Recognition of ribosomal protein uS8c by a helical minibinder

The starting design is a 67-residue minibinder that lays two helices against uS8c, a small ribosomal subunit protein from Hydnora. The structures and outcomes described here are predicted by a model, and none has been checked by experiment.

Target sequence: MSNIANIITKIRNAYLIKKKIVCISYTKFSSEFVKILYKEGFIENIRYHKENKNIFIILTLKEKKQIHIKYIRNSHKFFYVNHKKLPKILGGMGLSIISTSSGLMTNKEARLKNIGGEVLLYIW

Starting binder sequence: SELYKEQARQLIRLVDDIRADLDEYKKKYGKTKKGKERVEDAYADFGELKAEIKASVAELKAKAAAQ

Folding the sequences together gives this model.
């Protein structure tokens, strides 16, 4: 919870001050999350940086594309996303990120794999 | 202008998809006391999410009209 909220806050703050570079702490979870952001076209690039014993993820934000993220509180933790109709993705608009036994994935990937999970957040 | 209109349609579809998922969740899990409570919380969170998405839709429609 706090890890996701911290990442979202850092991204929002970077857009407010027009900063293109965001640095977040590495975890398996944060790495999976930003990889989805990159794959879906919400951010420009990701890089990993090791400093002493810590690993950091360096995000390069897209200059003209602000991301809207809504973190879903605990009431949605058991909400299964299983739609046979795949949403059309245009410029990275509109998706949810699902926590499954196989890891983090988008609603599109979860439907293709026919697996359910906890809806963590929506992005548009 | 066509891009903004398509983006607005995608956000409206997202709201509809989330509502359909909530309706399905309610049908499957909404009969127990704990399930009803979780469903009520989910619909409340959906109300907040819907409002935020509708604000984004309005912004996109305004951008499309300005072109």

On the binder's first helix, Gln7 and Leu11 rest on target Met93, Leu14 on Gly94, Ile18 on Tyr122 and Tyr25 on Phe78. On its second helix, Leu49, Glu52, Ile53 and Ser56 gather around target Trp124, while Asp45 and Glu48 form salt bridges with target Arg73. Each candidate is made from the baseline, the best design so far, and compared with it.

The first candidate has glutamate in place of Asp45 and glutamine in place of Glu48, and the modelled interaction gets weaker. Both original acids pair with target Arg73. One mutation lengthens the side chain and the other removes a charge, so either could disturb that pairing. No reliable binding geometry emerges to tell them apart.

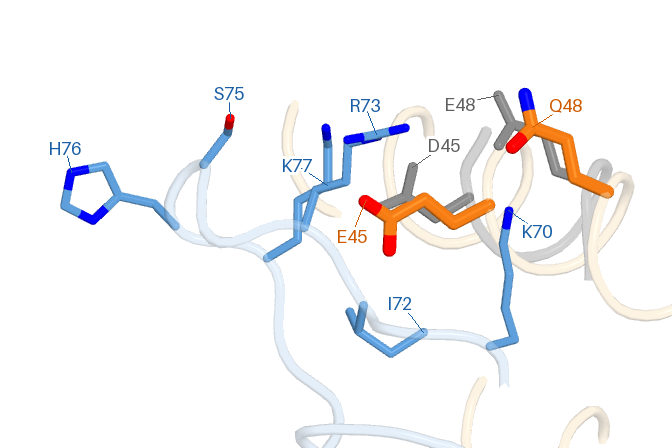
Glutamate at binder position 45 and glutamine at 48 near target Lys70, Arg73 and His76, with old side chains gray, new ones orange and target residues blue. These views use one predicted model apiece and draw its polar contacts as dashes; some don't hold up in repeat predictions, and the text doesn't count them.

Isoleucine in place of Leu22, together with tyrosine in place of Asp41, leaves the modelled interaction about the same. Leu22 only grazes target His76, whereas the isoleucine meets Phe79. The tyrosine lies against target Asn74 and His76, where the aspartate has no lasting partner, and binder Arg38 also reaches His76. These added contacts bring no net gain, and the pair is not kept.

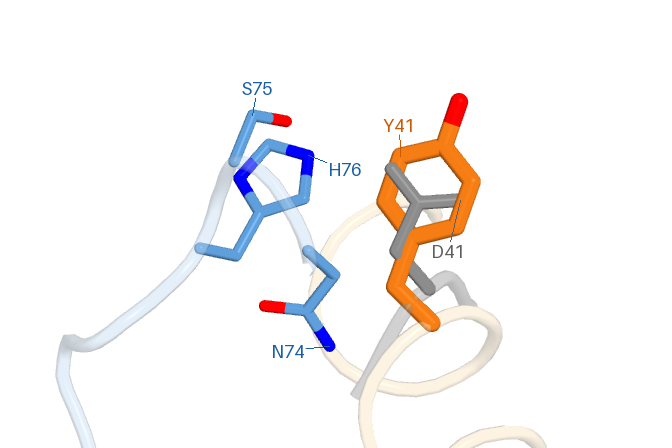
Tyrosine in place of binder Asp41, beside target Asn74, Ser75 and His76.

With methionine in place of Leu11 and glycine in place of Asp45, the modelled interaction weakens. Leu11 fits against target Met93 and Trp124, and methionine is a more flexible substitute. Glycine gives up the salt bridge to Arg73 and tends to destabilize helices. The candidate's placement is uncertain, and the loss cannot be assigned to either mutation.

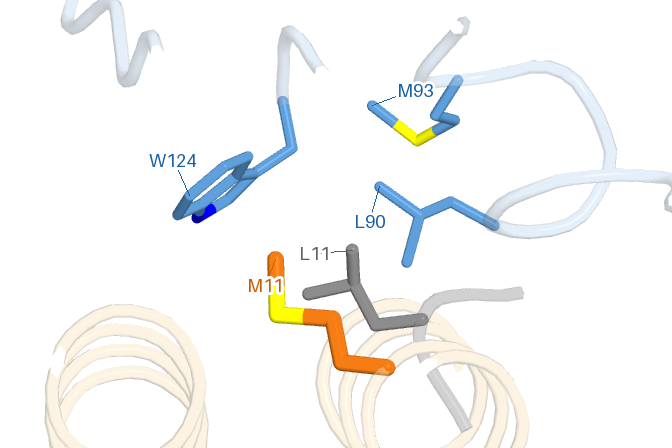
Methionine in place of binder Leu11, with target Leu90, Met93 and Trp124.

Asparagine in place of Ile53 makes the modelled interaction weaker. The isoleucine presents a hydrocarbon surface to the indole ring of target Trp124. The variant has no dependable pose, but a polar amide probably makes a poor cover for that ring.

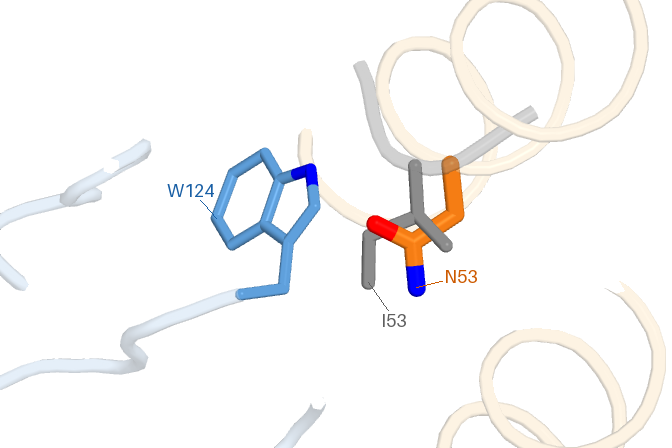
Asparagine in place of binder Ile53 near target Trp124, with the variant laid onto the earlier design's pose.

The next candidate combines isoleucine in place of Arg38 with threonine in place of Glu52, giving a weaker modelled interaction. Arg38 has no regular partner on the target, but Glu52 lies against Lys70 and Trp124 and forms a salt bridge with the lysine. Threonine is too short and uncharged to do the same. That is a plausible cause, although the mutations are not separated and the new arrangement is unresolved.

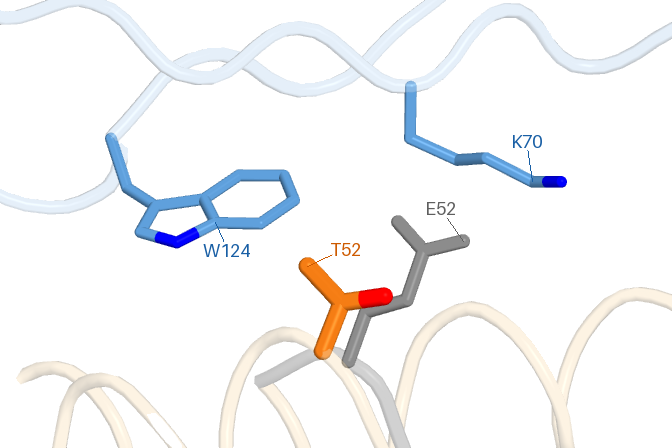
Threonine in place of binder Glu52, with target Lys70 and Trp124.

Leucine in place of Ala42 makes little difference to the modelled interaction. The alanine sits against target His76. The model cannot place the leucine variant with confidence, so how the larger side chain fits remains unknown, and alanine stays.

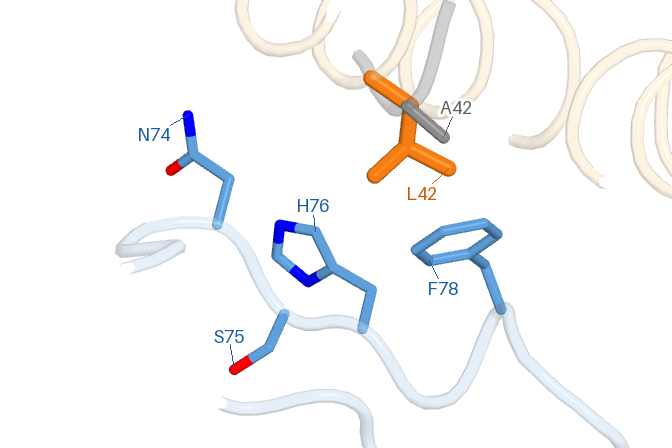
Leucine in place of binder Ala42, near target Asn74, His76 and Phe78.

With glutamate in place of Ala20, the modelled interaction is essentially unchanged. Neither side chain keeps hold of the target, which suggests a position outside the working interface. Binder Glu52 loses its packing against target Lys70 without evident cost, and the baseline stands.

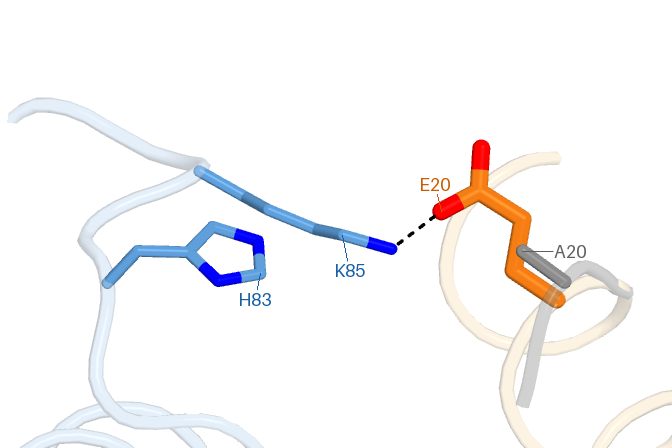
Glutamate in place of binder Ala20, with target His83 and Lys85.

Tyrosine in place of Asp21 weakens the modelled interaction. The aspartate only brushes target Phe79 and Tyr80. An aromatic ring may be too bulky beside this loop, but with no trustworthy pose for the variant, the contacts do not settle the cause.

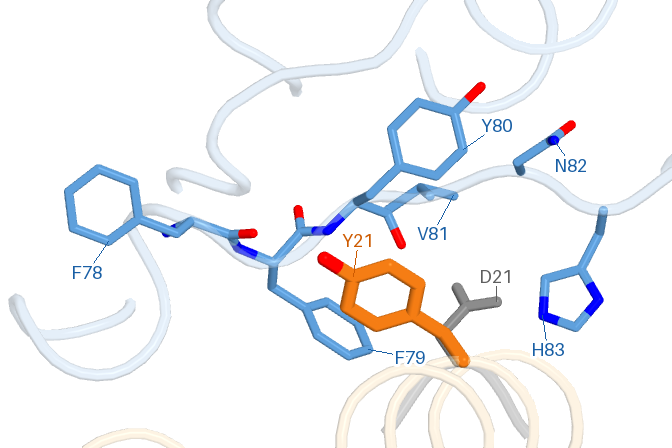
Tyrosine in place of binder Asp21 beside target Phe79, Tyr80 and Val81, with the variant laid onto the earlier design's pose.

When tyrosine is put in place of Glu48, the modelled interaction gets weaker. Tyrosine cannot reproduce the salt bridge with target Arg73, and the candidate finds no well-defined position. Here the mutation acts alone. Along with the earlier glutamine candidate, it suggests that the negative charge matters.

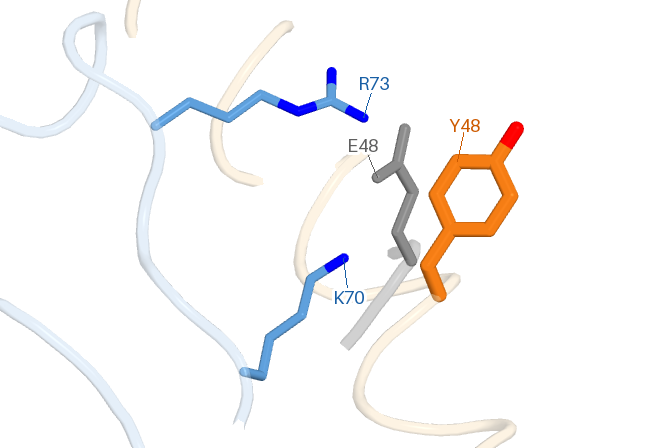
Tyrosine in place of binder Glu48, with target Lys70 and Arg73.

Asparagine in place of Leu49 yields a weaker modelled interaction. The leucine nestles among target Tyr122, Trp124 and the side chain of Lys70. Although the variant's geometry is uncertain, an amide would be expected to fill this largely nonpolar site poorly and to be costly to withdraw from water.

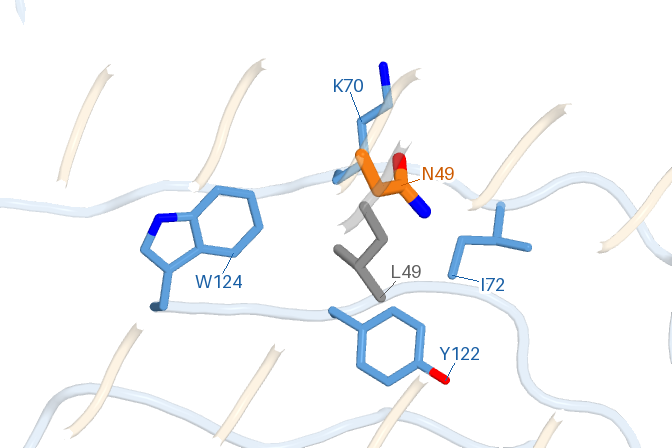
Asparagine in place of binder Leu49, among target Lys70, Ile72, Tyr122 and Trp124.

Isoleucine in place of Tyr25 holds the modelled interaction roughly level. The tyrosine leans on target Phe78; the isoleucine touches both Phe78 and Phe79 as the binder shifts. Either kind of hydrophobic surface seems acceptable to these rings, and tyrosine is retained.

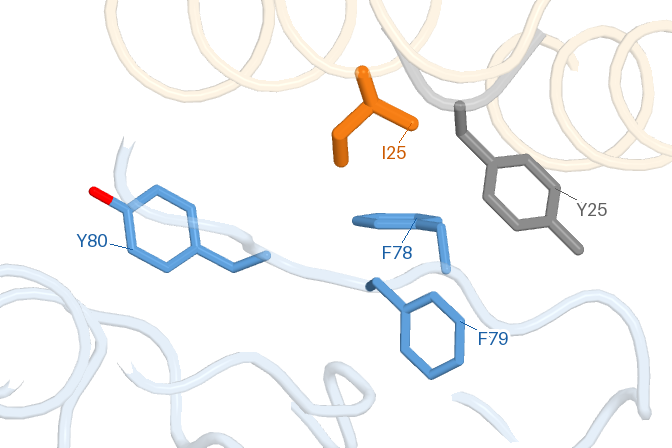
Isoleucine in place of binder Tyr25, with target Phe78, Phe79 and Tyr80.

A candidate with glutamine in place of Leu11 and arginine in place of Leu49 shows a weaker modelled interaction. Both leucines border target Trp124, and both replacements are polar, with the arginine also bringing positive charge toward target Lys70. No convincing pose results. The outcome agrees with the need for a nonpolar residue inferred at position 49, but says little about position 11, which is changed only alongside another mutation.

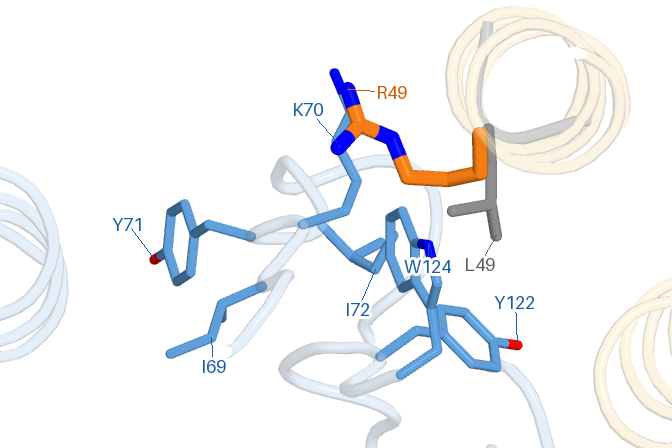
Arginine in place of binder Leu49 near target Lys70, Tyr122 and Trp124, with the variant laid onto the earlier design's pose.

Histidine in place of Glu24 has no appreciable effect on the modelled interaction. The glutamate just skims target Asn82, and the histidine makes no persistent contact. Little seems to be at stake at this edge, and the starting design remains the baseline.

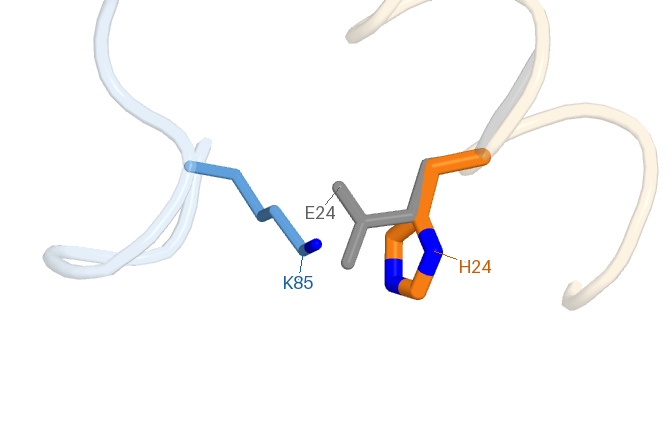
Histidine in place of binder Glu24 near target Lys85, with the old binder laid onto the new pose.

With tyrosine in place of Lys54, the modelled interaction gets stronger. Neither residue is in steady contact with the target, so the contacts do not explain the gain. An indirect effect on the binder's own helices is possible. This candidate becomes the baseline.

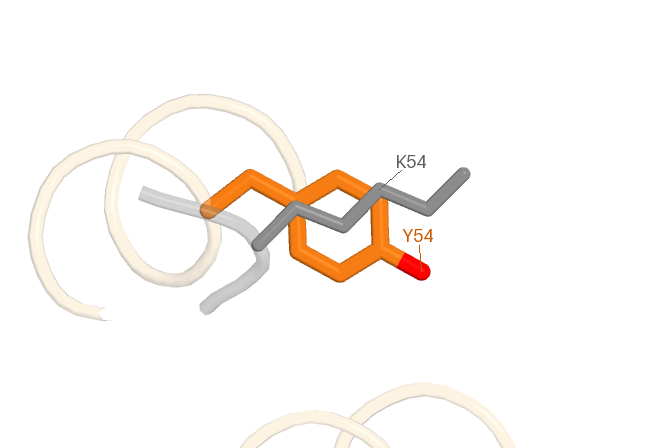
Tyrosine in place of binder Lys54, with no target residue close enough to be drawn.

Phenylalanine in place of Leu14 makes the modelled interaction much stronger. The leucine rests only on target Gly94, whereas the phenylalanine also reaches Leu95, Tyr122 and Trp124. Because glycine has no side chain, it probably leaves a hollow that the broad ring fills more completely, joining the target's own aromatic residues. The mutation enters the baseline alongside Tyr54.

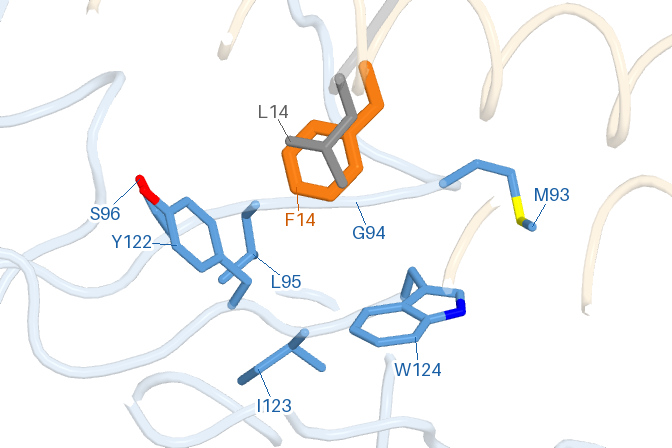
Phenylalanine in place of binder Leu14, with target Gly94, Leu95, Tyr122 and Trp124.

Glutamate in place of Lys28, with aspartate in place of Ala51, strengthens the modelled interaction. The lysine scarcely meets target Val81, while the glutamate settles against it; position 51 has no steady contact before or after. Elsewhere, binder Glu24 gains contact with target His83, Asp41 meets His76, and Arg38 hydrogen-bonds to the backbone of Lys77. Added negative charge may suit this lysine-rich target, but neither mutation can be credited alone. Both are carried forward.

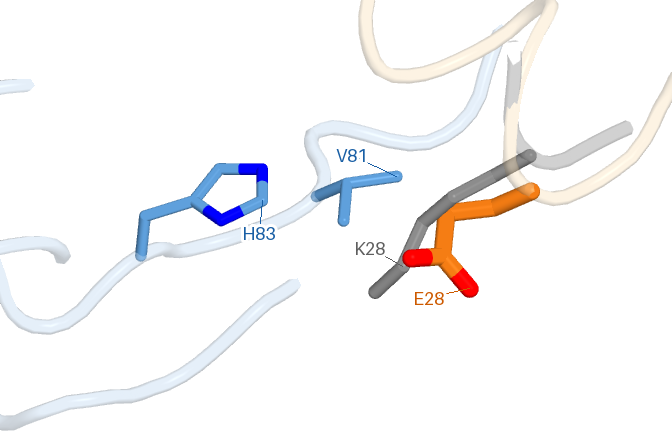
Glutamate in place of binder Lys28, with target Val81 and His83.

This candidate is the best design overall. It carries Phe14, Glu28, Asp51 and Tyr54, its modelled interaction is much stronger than that of the starting design, and its interface is predicted with confidence.

Final binder sequence: SELYKEQARQLIRFVDDIRADLDEYKKEYGKTKKGKERVEDAYADFGELKDEIYASVAELKAKAAAQ

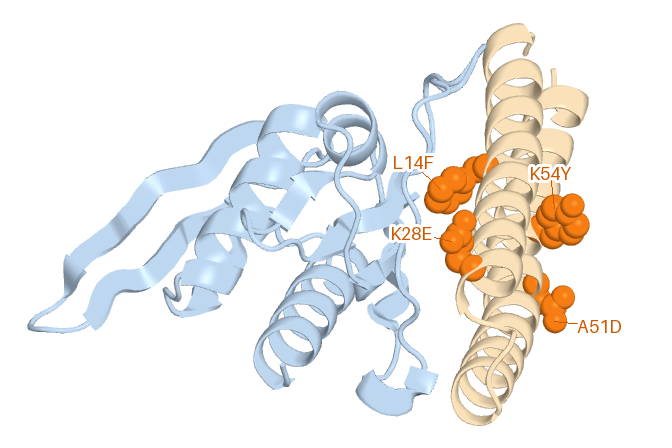
The whole final complex, with the target pale blue, the binder pale orange and the side chains that differ from the start shown as orange spheres.

Above all, the predictions favor close nonpolar packing over target Gly94, Tyr122 and Trp124. An aromatic ring at binder position 14 gives the largest modelled gain, and hydrophobic side chains belong at 49 and 53, where polar replacements fare poorly. Binder Leu11 and Ile18 complete this patch, with Ser56 hydrogen-bonding to Trp124, although their individual contributions are not isolated.

Beside this patch, the predictions favor keeping the acids of the second helix. The evidence is most direct for Glu48; Asp45 and Glu52 are changed only in paired mutations. Their partners can vary: in the final model Glu48 and Glu52 both pair with target Lys70, while Asp45 hydrogen-bonds to His76.

Toward the target loop bearing Phe78 and Phe79, binder position 25 accepts tyrosine or isoleucine, and the model prefers Glu28 and Asp51 as a pair, as well as Tyr54 away from the interface. The changes to avoid, on these predictions, are polar groups at 49 and 53, loss of the charge at 48 and a bulky ring at 21.